# Side-chain replacements in a minibinder against a Deinococcus DUF6884 protein

A leucine set between two glycines, where a loop runs into a helix, is the most distinctive residue of this site on the DUF6884 domain-containing protein from Deinococcus. All structures and binding outcomes here were computed rather than measured.

Target sequence: MTHRSQLEQKGDTVVLVGCVKQKLARAVPAEQLYTSALFRKRARFAQMFGREWLILSALHGVIDPQHTTAPYDMTLKDMKKPERQLWAERVFQQVMPHLPAGSRVILLAGAKYSEFLGPKLQQAGFVIENPLANCCGLGTQQNWLAQAVDQQDW

Starting binder, 66 residues: QTLFEIMDRRVARAEDDLDDEEYALAERAFEALLEGGDERLAARLHDRAMRRYRRRVRRAGRPPIQ

The binder met that leucine, target L138, with the first two of its three helices. Each trial replaced binder residues in the incumbent, the best design up to that point, and was compared with it.

## 1. D20K, E27Q and E31A

All three replacements removed acids from helix 2. D20 had formed a salt bridge with target K21, E27 had hydrogen-bonded to the backbone of target A37 and L38, and E31 had paired with target R40. By the model, the variant was far less likely to bind. It had no reliable pose, perhaps because so much negative charge was withdrawn from a basic surface.

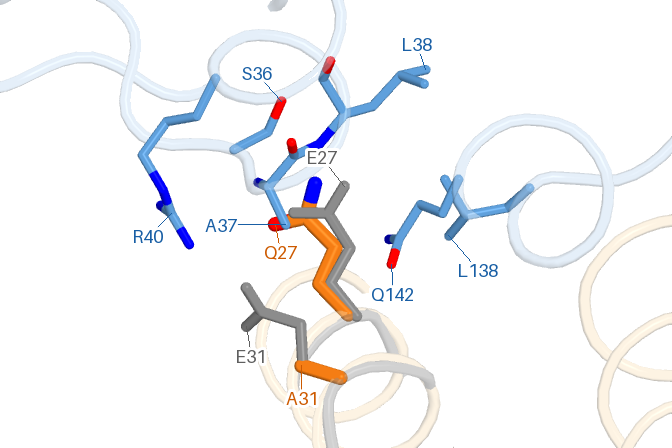
E27Q and E31A laid onto the incumbent's pose near target A37, L38 and R40, with old side chains gray, new ones orange and target residues blue. In every panel, a dashed line is a polar contact in that particular model; the text counts only contacts that most of the models share.

## 2. D8N, D20E and E31Y

D8, on helix 1, had hydrogen-bonded to the target backbone from L138 to T140, while D20 and E31 had paired with target K21 and R40. Predicted affinity decreased sharply. The model could not place the binder with confidence, leaving the responsible replacement unidentified.

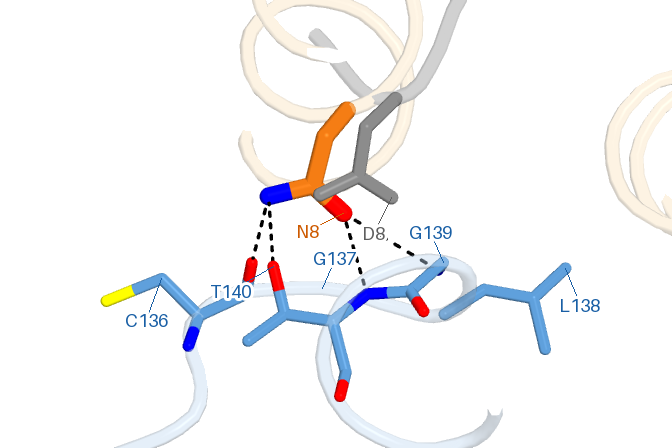
D8N beside target residues C136 to T140.

## 3. D20E and E31R

These replacements lengthened the acid facing target K21 and reversed the charge facing target R40. The variant came out far behind in the prediction, with no dependable pose. Repulsion between the arginines was plausible, although D20E may have contributed.

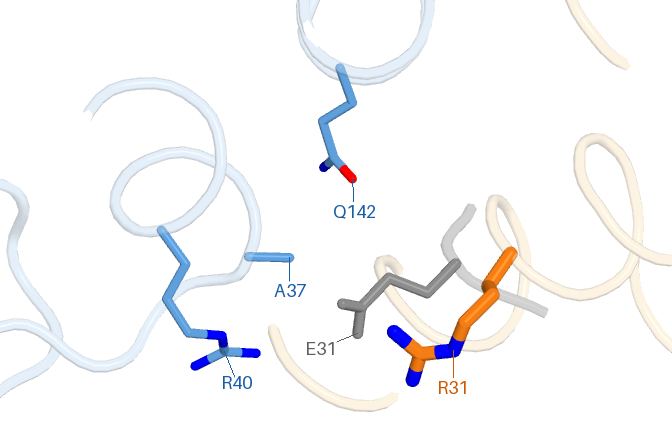
E31R with target A37, R40 and Q142.

## 4. D8R, D16E, Y23L and E31K

D8 had bonded to the target backbone around G139, D16 had grazed target K77, Y23 had rested against target Q22 and L138, and E31 had paired with target R40. The modelled interaction became much weaker, and the pose was uncertain. Arginine cannot accept hydrogen bonds from backbone amides as aspartate does, and lysine may have repelled R40, but neither effect was isolated.

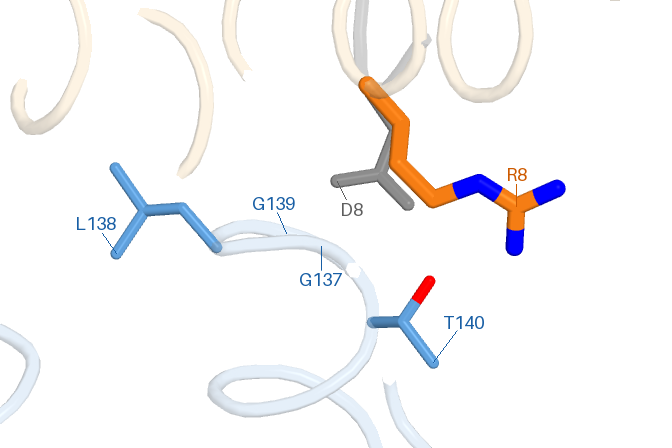
D8R laid onto the incumbent's pose beside target G137 to T140.

## 5. I6R, Y23F and R48A

Y23 had touched target Q22 and L138, whereas I6 on helix 1 and R48 on helix 3 had no consistent partner. The variant was less likely to bind, by the model. F23 kept L138 but lost Q22, suggesting that the hydroxyl had helped the ring reach the glutamine. Indirect effects of the other replacements remained possible.

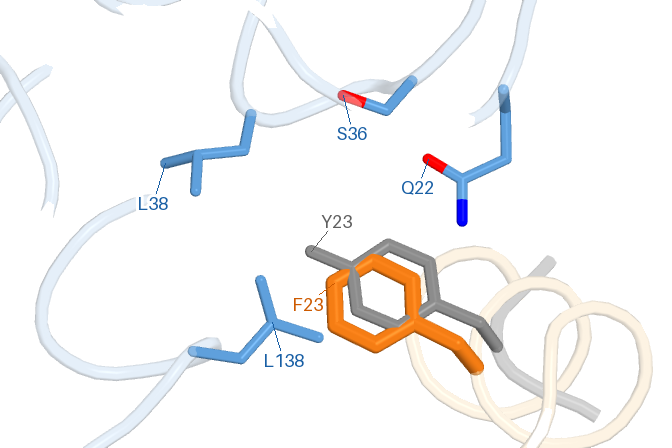
Y23F among target Q22, S36, L38 and L138.

## 6. V11T, A12V, E27L and E31D

On helix 1, V11 had packed against target L138 and A12 had brushed target C136 and G137. E27 had bonded to the backbone of target A37 and L38, and E31 had paired with target R40. Predicted affinity fell steeply, and no convincing pose emerged. Leucine cannot make the side-chain hydrogen bonds of E27, which offered one possible explanation.

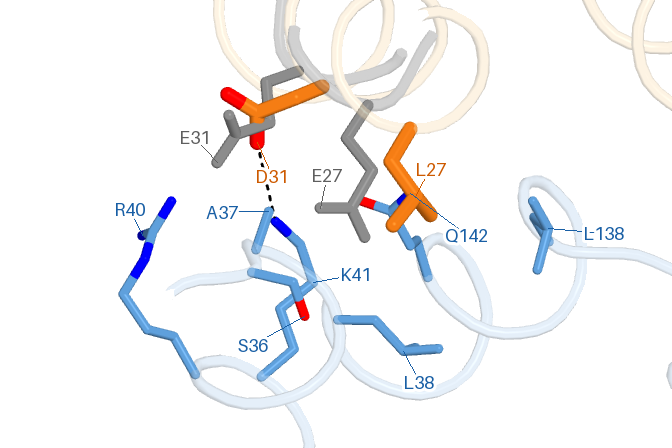
E27L and E31D near target S36, A37, L38, R40 and K41.

## 7. F4D, D8N, D20R and F30R

F4 had covered target G139, and F30 had covered both L138 and G139. D8 had bonded to that stretch of backbone, and D20 had paired with target K21. The variant finished far behind in the prediction and could not be placed reliably. Glycine leaves a flat patch that suits aromatic rings, so exchanging both rings for charges was probably costly.

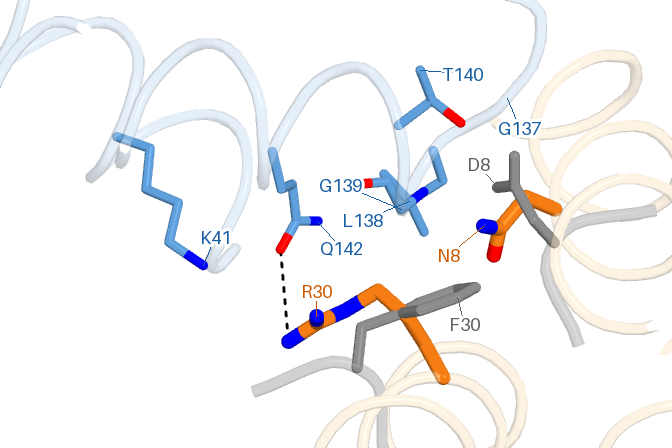
D8N and F30R around target L138, G139, T140 and Q142.

## 8. D8E, Y23D and E27P

D8 and E27 had each bonded to target backbone, and Y23 had leaned on target Q22 and L138. The modelled interaction weakened greatly, leaving no trustworthy pose. Proline may have distorted helix 2 as well as removing the bonds of E27, while aspartate at 23 offered little nonpolar surface.

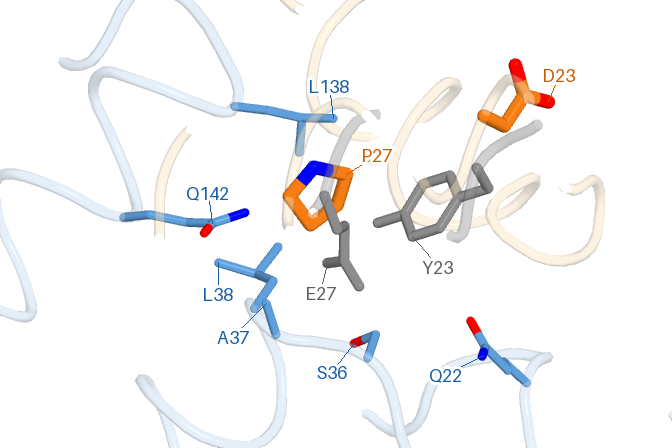
E27P and Y23D near target Q22, S36, A37, L38 and L138.

## 9. Y23H and E31R

Y23 had contacted target Q22 and L138, and E31 had contacted target A37 and R40. By the model, binding became much less likely, and the pose was unresolved. A positive charge at 31 had again accompanied a large loss, consistent with repulsion, though the histidine could have shared the blame.

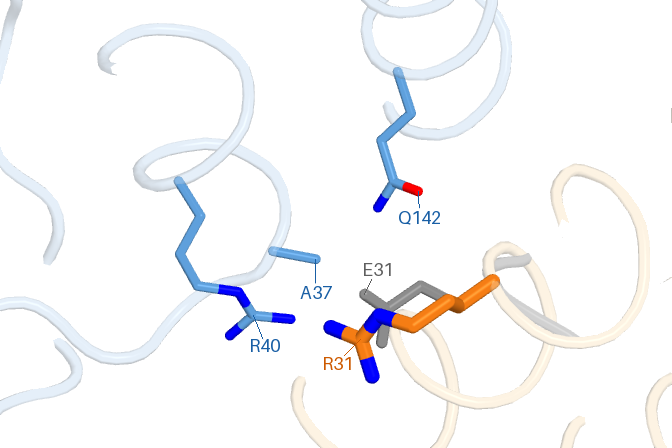
E31R laid onto the incumbent's pose beside target A37, R40 and Q142.

## 10. E27R and L34F

E27 had nestled against target S36, A37 and L138, and L34, further along helix 2, had touched target N143. Predicted affinity dropped heavily, with no credible pose. Arginine probably suited the backbone amides of A37 and L38 poorly, and the larger ring at 34 may have added crowding.

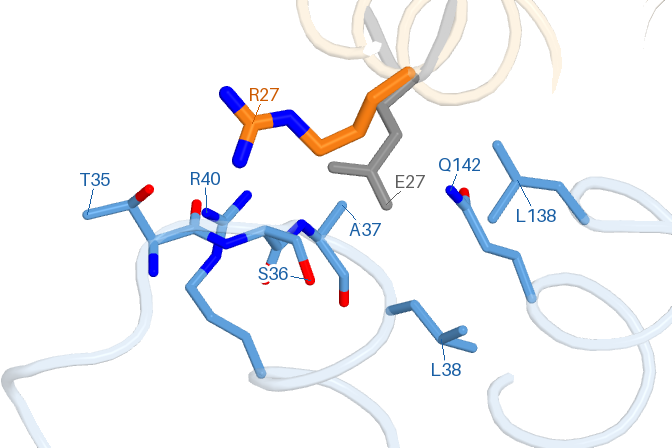
E27R laid onto the incumbent's pose near target S36, A37, L38 and R40.

## 11. D16Q, D20Q, Y23I and E27F

D16 had skimmed target K77, D20 had engaged target K21 and Q22, Y23 had touched target Q22 and L138, and E27 had bonded to target A37 and L38. The variant came out far behind in the prediction, without a settled pose. Every replacement of E27 had accompanied a large loss, suggesting that its carboxylate mattered, although it was never changed alone.

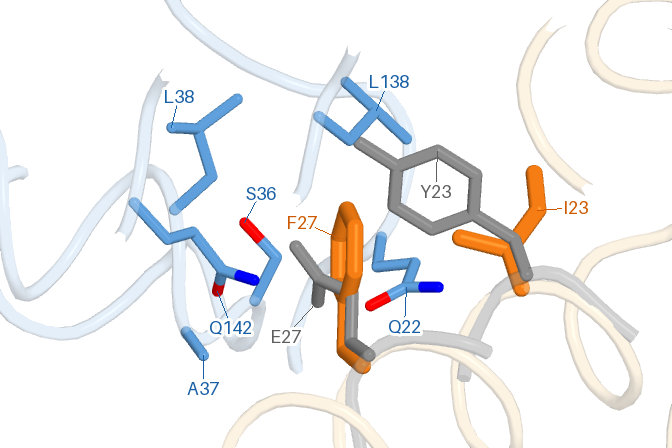
E27F and Y23I near target Q22, S36, A37, L38 and L138.

## 12. D20S and Y23L

D20 had made a salt bridge with target K21 and a hydrogen bond with target Q22, and Y23 had packed against Q22 and L138. Predicted affinity increased, and the variant became the incumbent.

S20 and L23 both rested on Q22, and the backbone of binder L18 gained a hydrogen bond to K21. Binder E31 eased away from target A37. The smaller side chains may have let the binder's loop settle against K21, offsetting the lost salt bridge, but their contributions could not be separated.

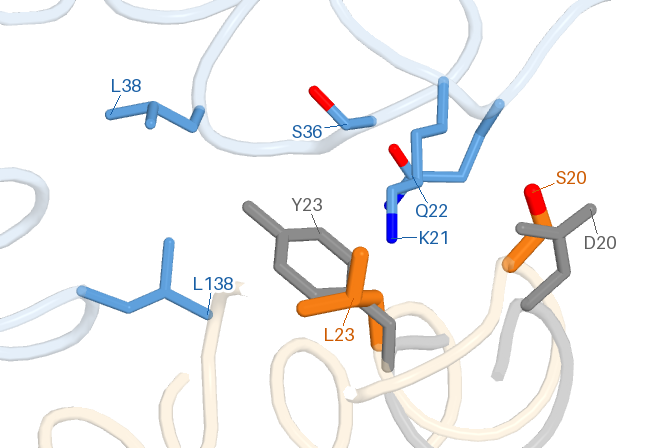
Y23L and D20S near target K21, Q22 and L138.

## 13. S20N, L23F, F30L and E31R

S20 and L23 had touched target Q22, F30 had lain over target L138 and G139, and E31 had only grazed target A37, K41 and Q142. The modelled interaction became far weaker, and the pose was doubtful. Added bulk near Q22, loss of the ring over G139 and a positive charge near K41 were all possible causes.

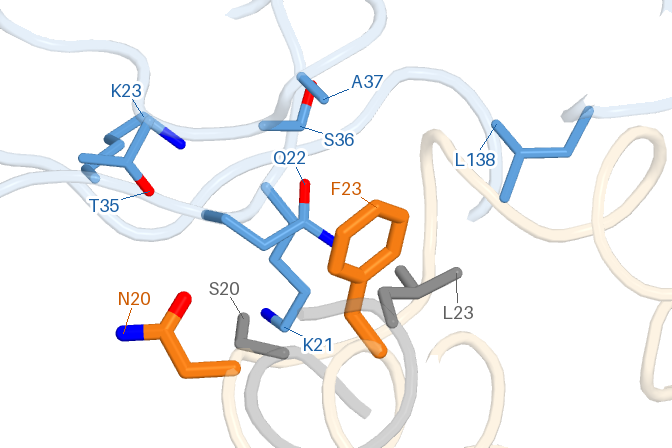
L23F and S20N near target K21, Q22 and L138.

## 14. D8N, A14I and E31D

D8 had bonded to the target backbone from L138 to T140, A14 on helix 1 had no regular partner, and E31 had barely reached the target. The variant came out ahead in the prediction, and all three replacements were carried forward.

N8 bonded to the backbone of target C136, G139 and T140, plausibly because an amide can both donate and accept hydrogen bonds. D31 formed a salt bridge with target K41 and a hydrogen bond with Q142, while I14 made no lasting contact. Binder F4 gained target T140 and binder E15 bonded to the L138 backbone. Binder E27 lost its bond to L38 but gained one to Q142 through its own backbone. D8N and E31D had each appeared in large predicted losses, so their context evidently mattered.

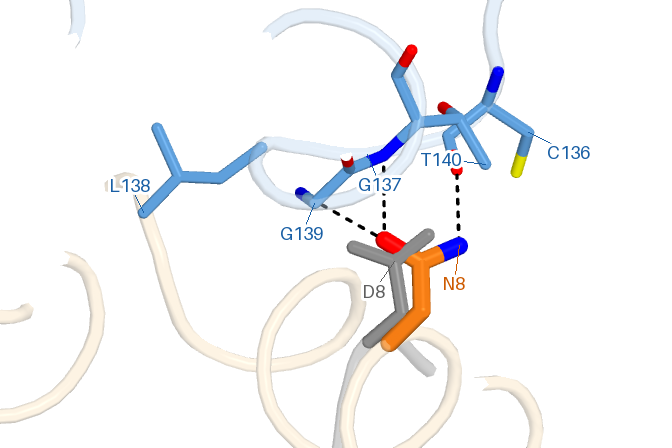
D8N against target C136 to T140.

## 15. I6R, D16E and R55A

D16 had brushed target K21 and K77, while I6 and the helix 3 residue R55 had no stable contacts. Predicted affinity was essentially unchanged, and the incumbent stayed. None of the new residues held a target contact, suggesting that these positions contributed little in this design.

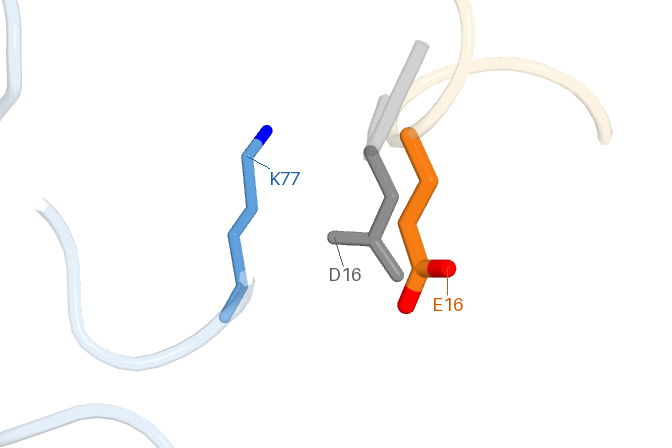
D16E with target K77.

## 16. N8D, S20D, L23F and A26L

N8 had bonded to the backbone of target C136, G139 and T140. L23 had packed against target K21 and Q22, which S20 only grazed, and A26 had brushed target L138. By the model, the variant was less likely to bind.

D8 bonded only to T140, F23 shifted to L138, and L26 still scarcely touched it. D20 restored the K21 salt bridge, but binder L18 lost its bond to that lysine and binder V11 lost L138. The salt bridge apparently did not compensate for these losses.

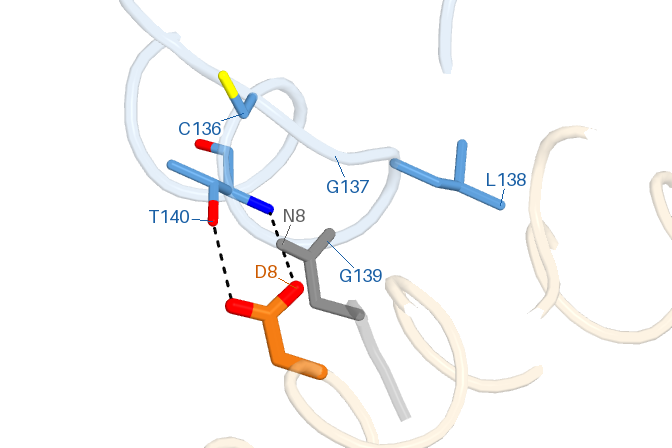
N8D beside target C136 to T140.

## 17. A24S, L41E, R44A and P63R

A24 on helix 2 had lightly touched target Q22. Binder L41 and R44 on helix 3, and P63 in a loop, had no consistent partners. The modelled interaction grew stronger, and this variant became the incumbent.

S24 still only grazed Q22, and the other new residues stayed off the interface. Binder E15 gained packing against target L138, while binder E27 left L138 and bonded to Q22. The contacts did not clearly explain the gain.

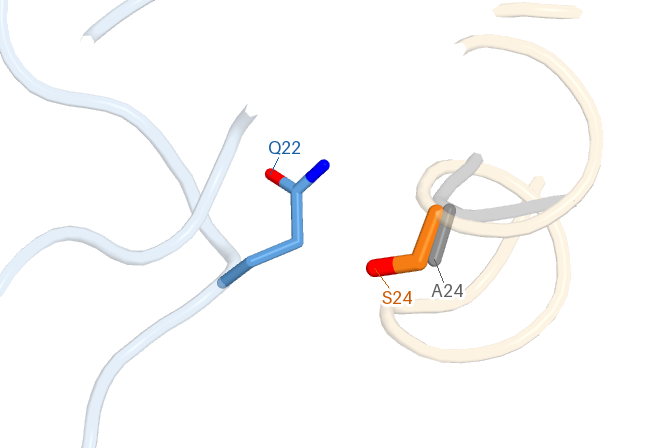
A24S beside target Q22.

## 18. L23I, D31E, L34G and E35V

L23 had touched target K21 and Q22, and L34 had touched target Q142 and N143. D31 and E35 had both paired with target K41, and D31 had also bonded to Q142. Predicted affinity decreased greatly.

I23 kept only Q22, E31 merely brushed A37, and G34 and V35 had no steady partners. A salt bridge between binder D16 and target K77 also disappeared. Releasing K41, Q142 and N143 together was the likely cause, and glycine may have loosened the helix.

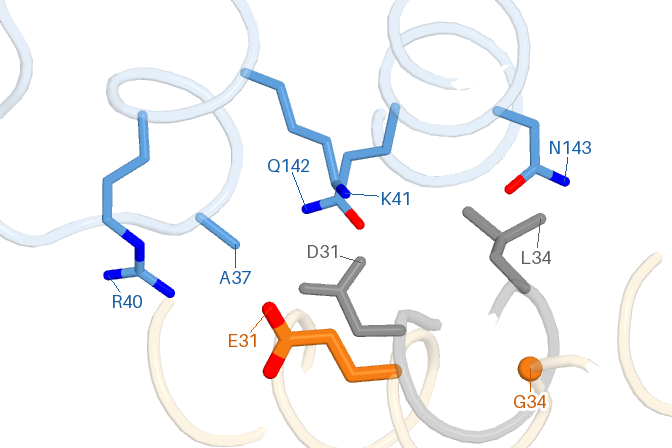
D31E and L34G near target K41, Q142 and N143.

## 19. N8D, L23Y, A44R and R58A

N8 had bonded to the backbone of target C136, G139 and T140, and L23 had packed against target K21 and Q22. A44 and R58, on helix 3, had no regular contacts. The variant came out far behind in the prediction.

D8 again bonded only to T140, and Y23 turned to L138. Binder S20 and E27 lost Q22, although binder D31 gained a salt bridge with target R40. The resemblance to trial 16 suggested a preference for asparagine at 8, leucine at 23, or both.

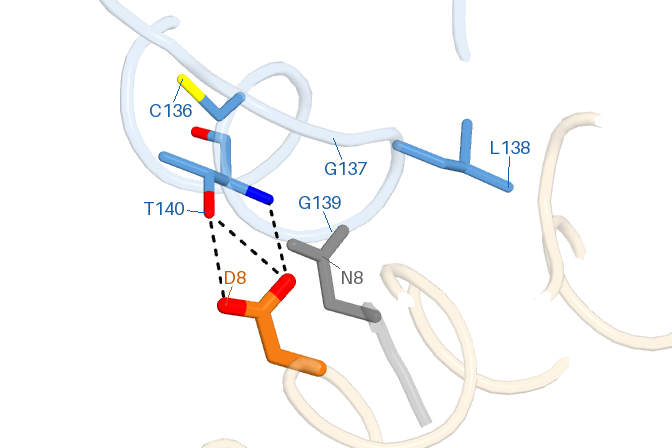
N8D with target C136, G139 and T140.

## What the target wants from a binder

The best design came from trial 17 and carried D8N, A14I, D20S, Y23L, A24S, E31D, L41E, R44A and P63R. It had a confidently modelled interface and was predicted to be far more likely to bind than the starting design.

Its sequence: QTLFEIMNRRVARIEDDLDSEELSLAERAFDALLEGGDEREAAALHDRAMRRYRRRVRRAGRRPIQ

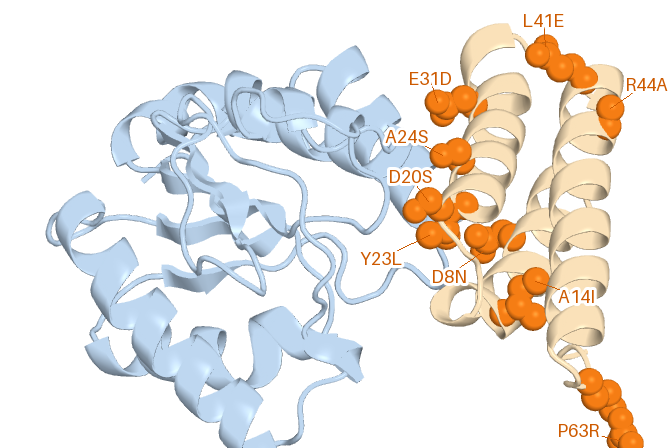
The whole final complex, with the target pale blue, the binder pale orange and side chains that differ from the start as orange spheres.

Around target L138 and G139, the predictions favored nonpolar cover from binder F4, V11 and F30, with hydrogen bonds from binder N8 and E15 to the exposed backbone. At target K21 and Q22, they favored a small serine at 20 and leucine at 23, accompanied by a backbone bond from binder L18. Binder D16 added a salt bridge to target K77.

Further along helix 2, they favored glutamate at 27 for target S36 and the A37 backbone, acids at 31 and 35 for target K41, and leucine at 34 against target Q142 and N143. The shorter aspartate appeared better suited to 31 than glutamate.

The predictions argued against positive charge at 8, 27 or 31, any replacement tried for E27, charges in place of F4 and F30, and glycine at 34. Once S20 and L23 were present, they also disfavored returning to a ring at 23. Because replacements always came in groups, each of these preferences remained an inference.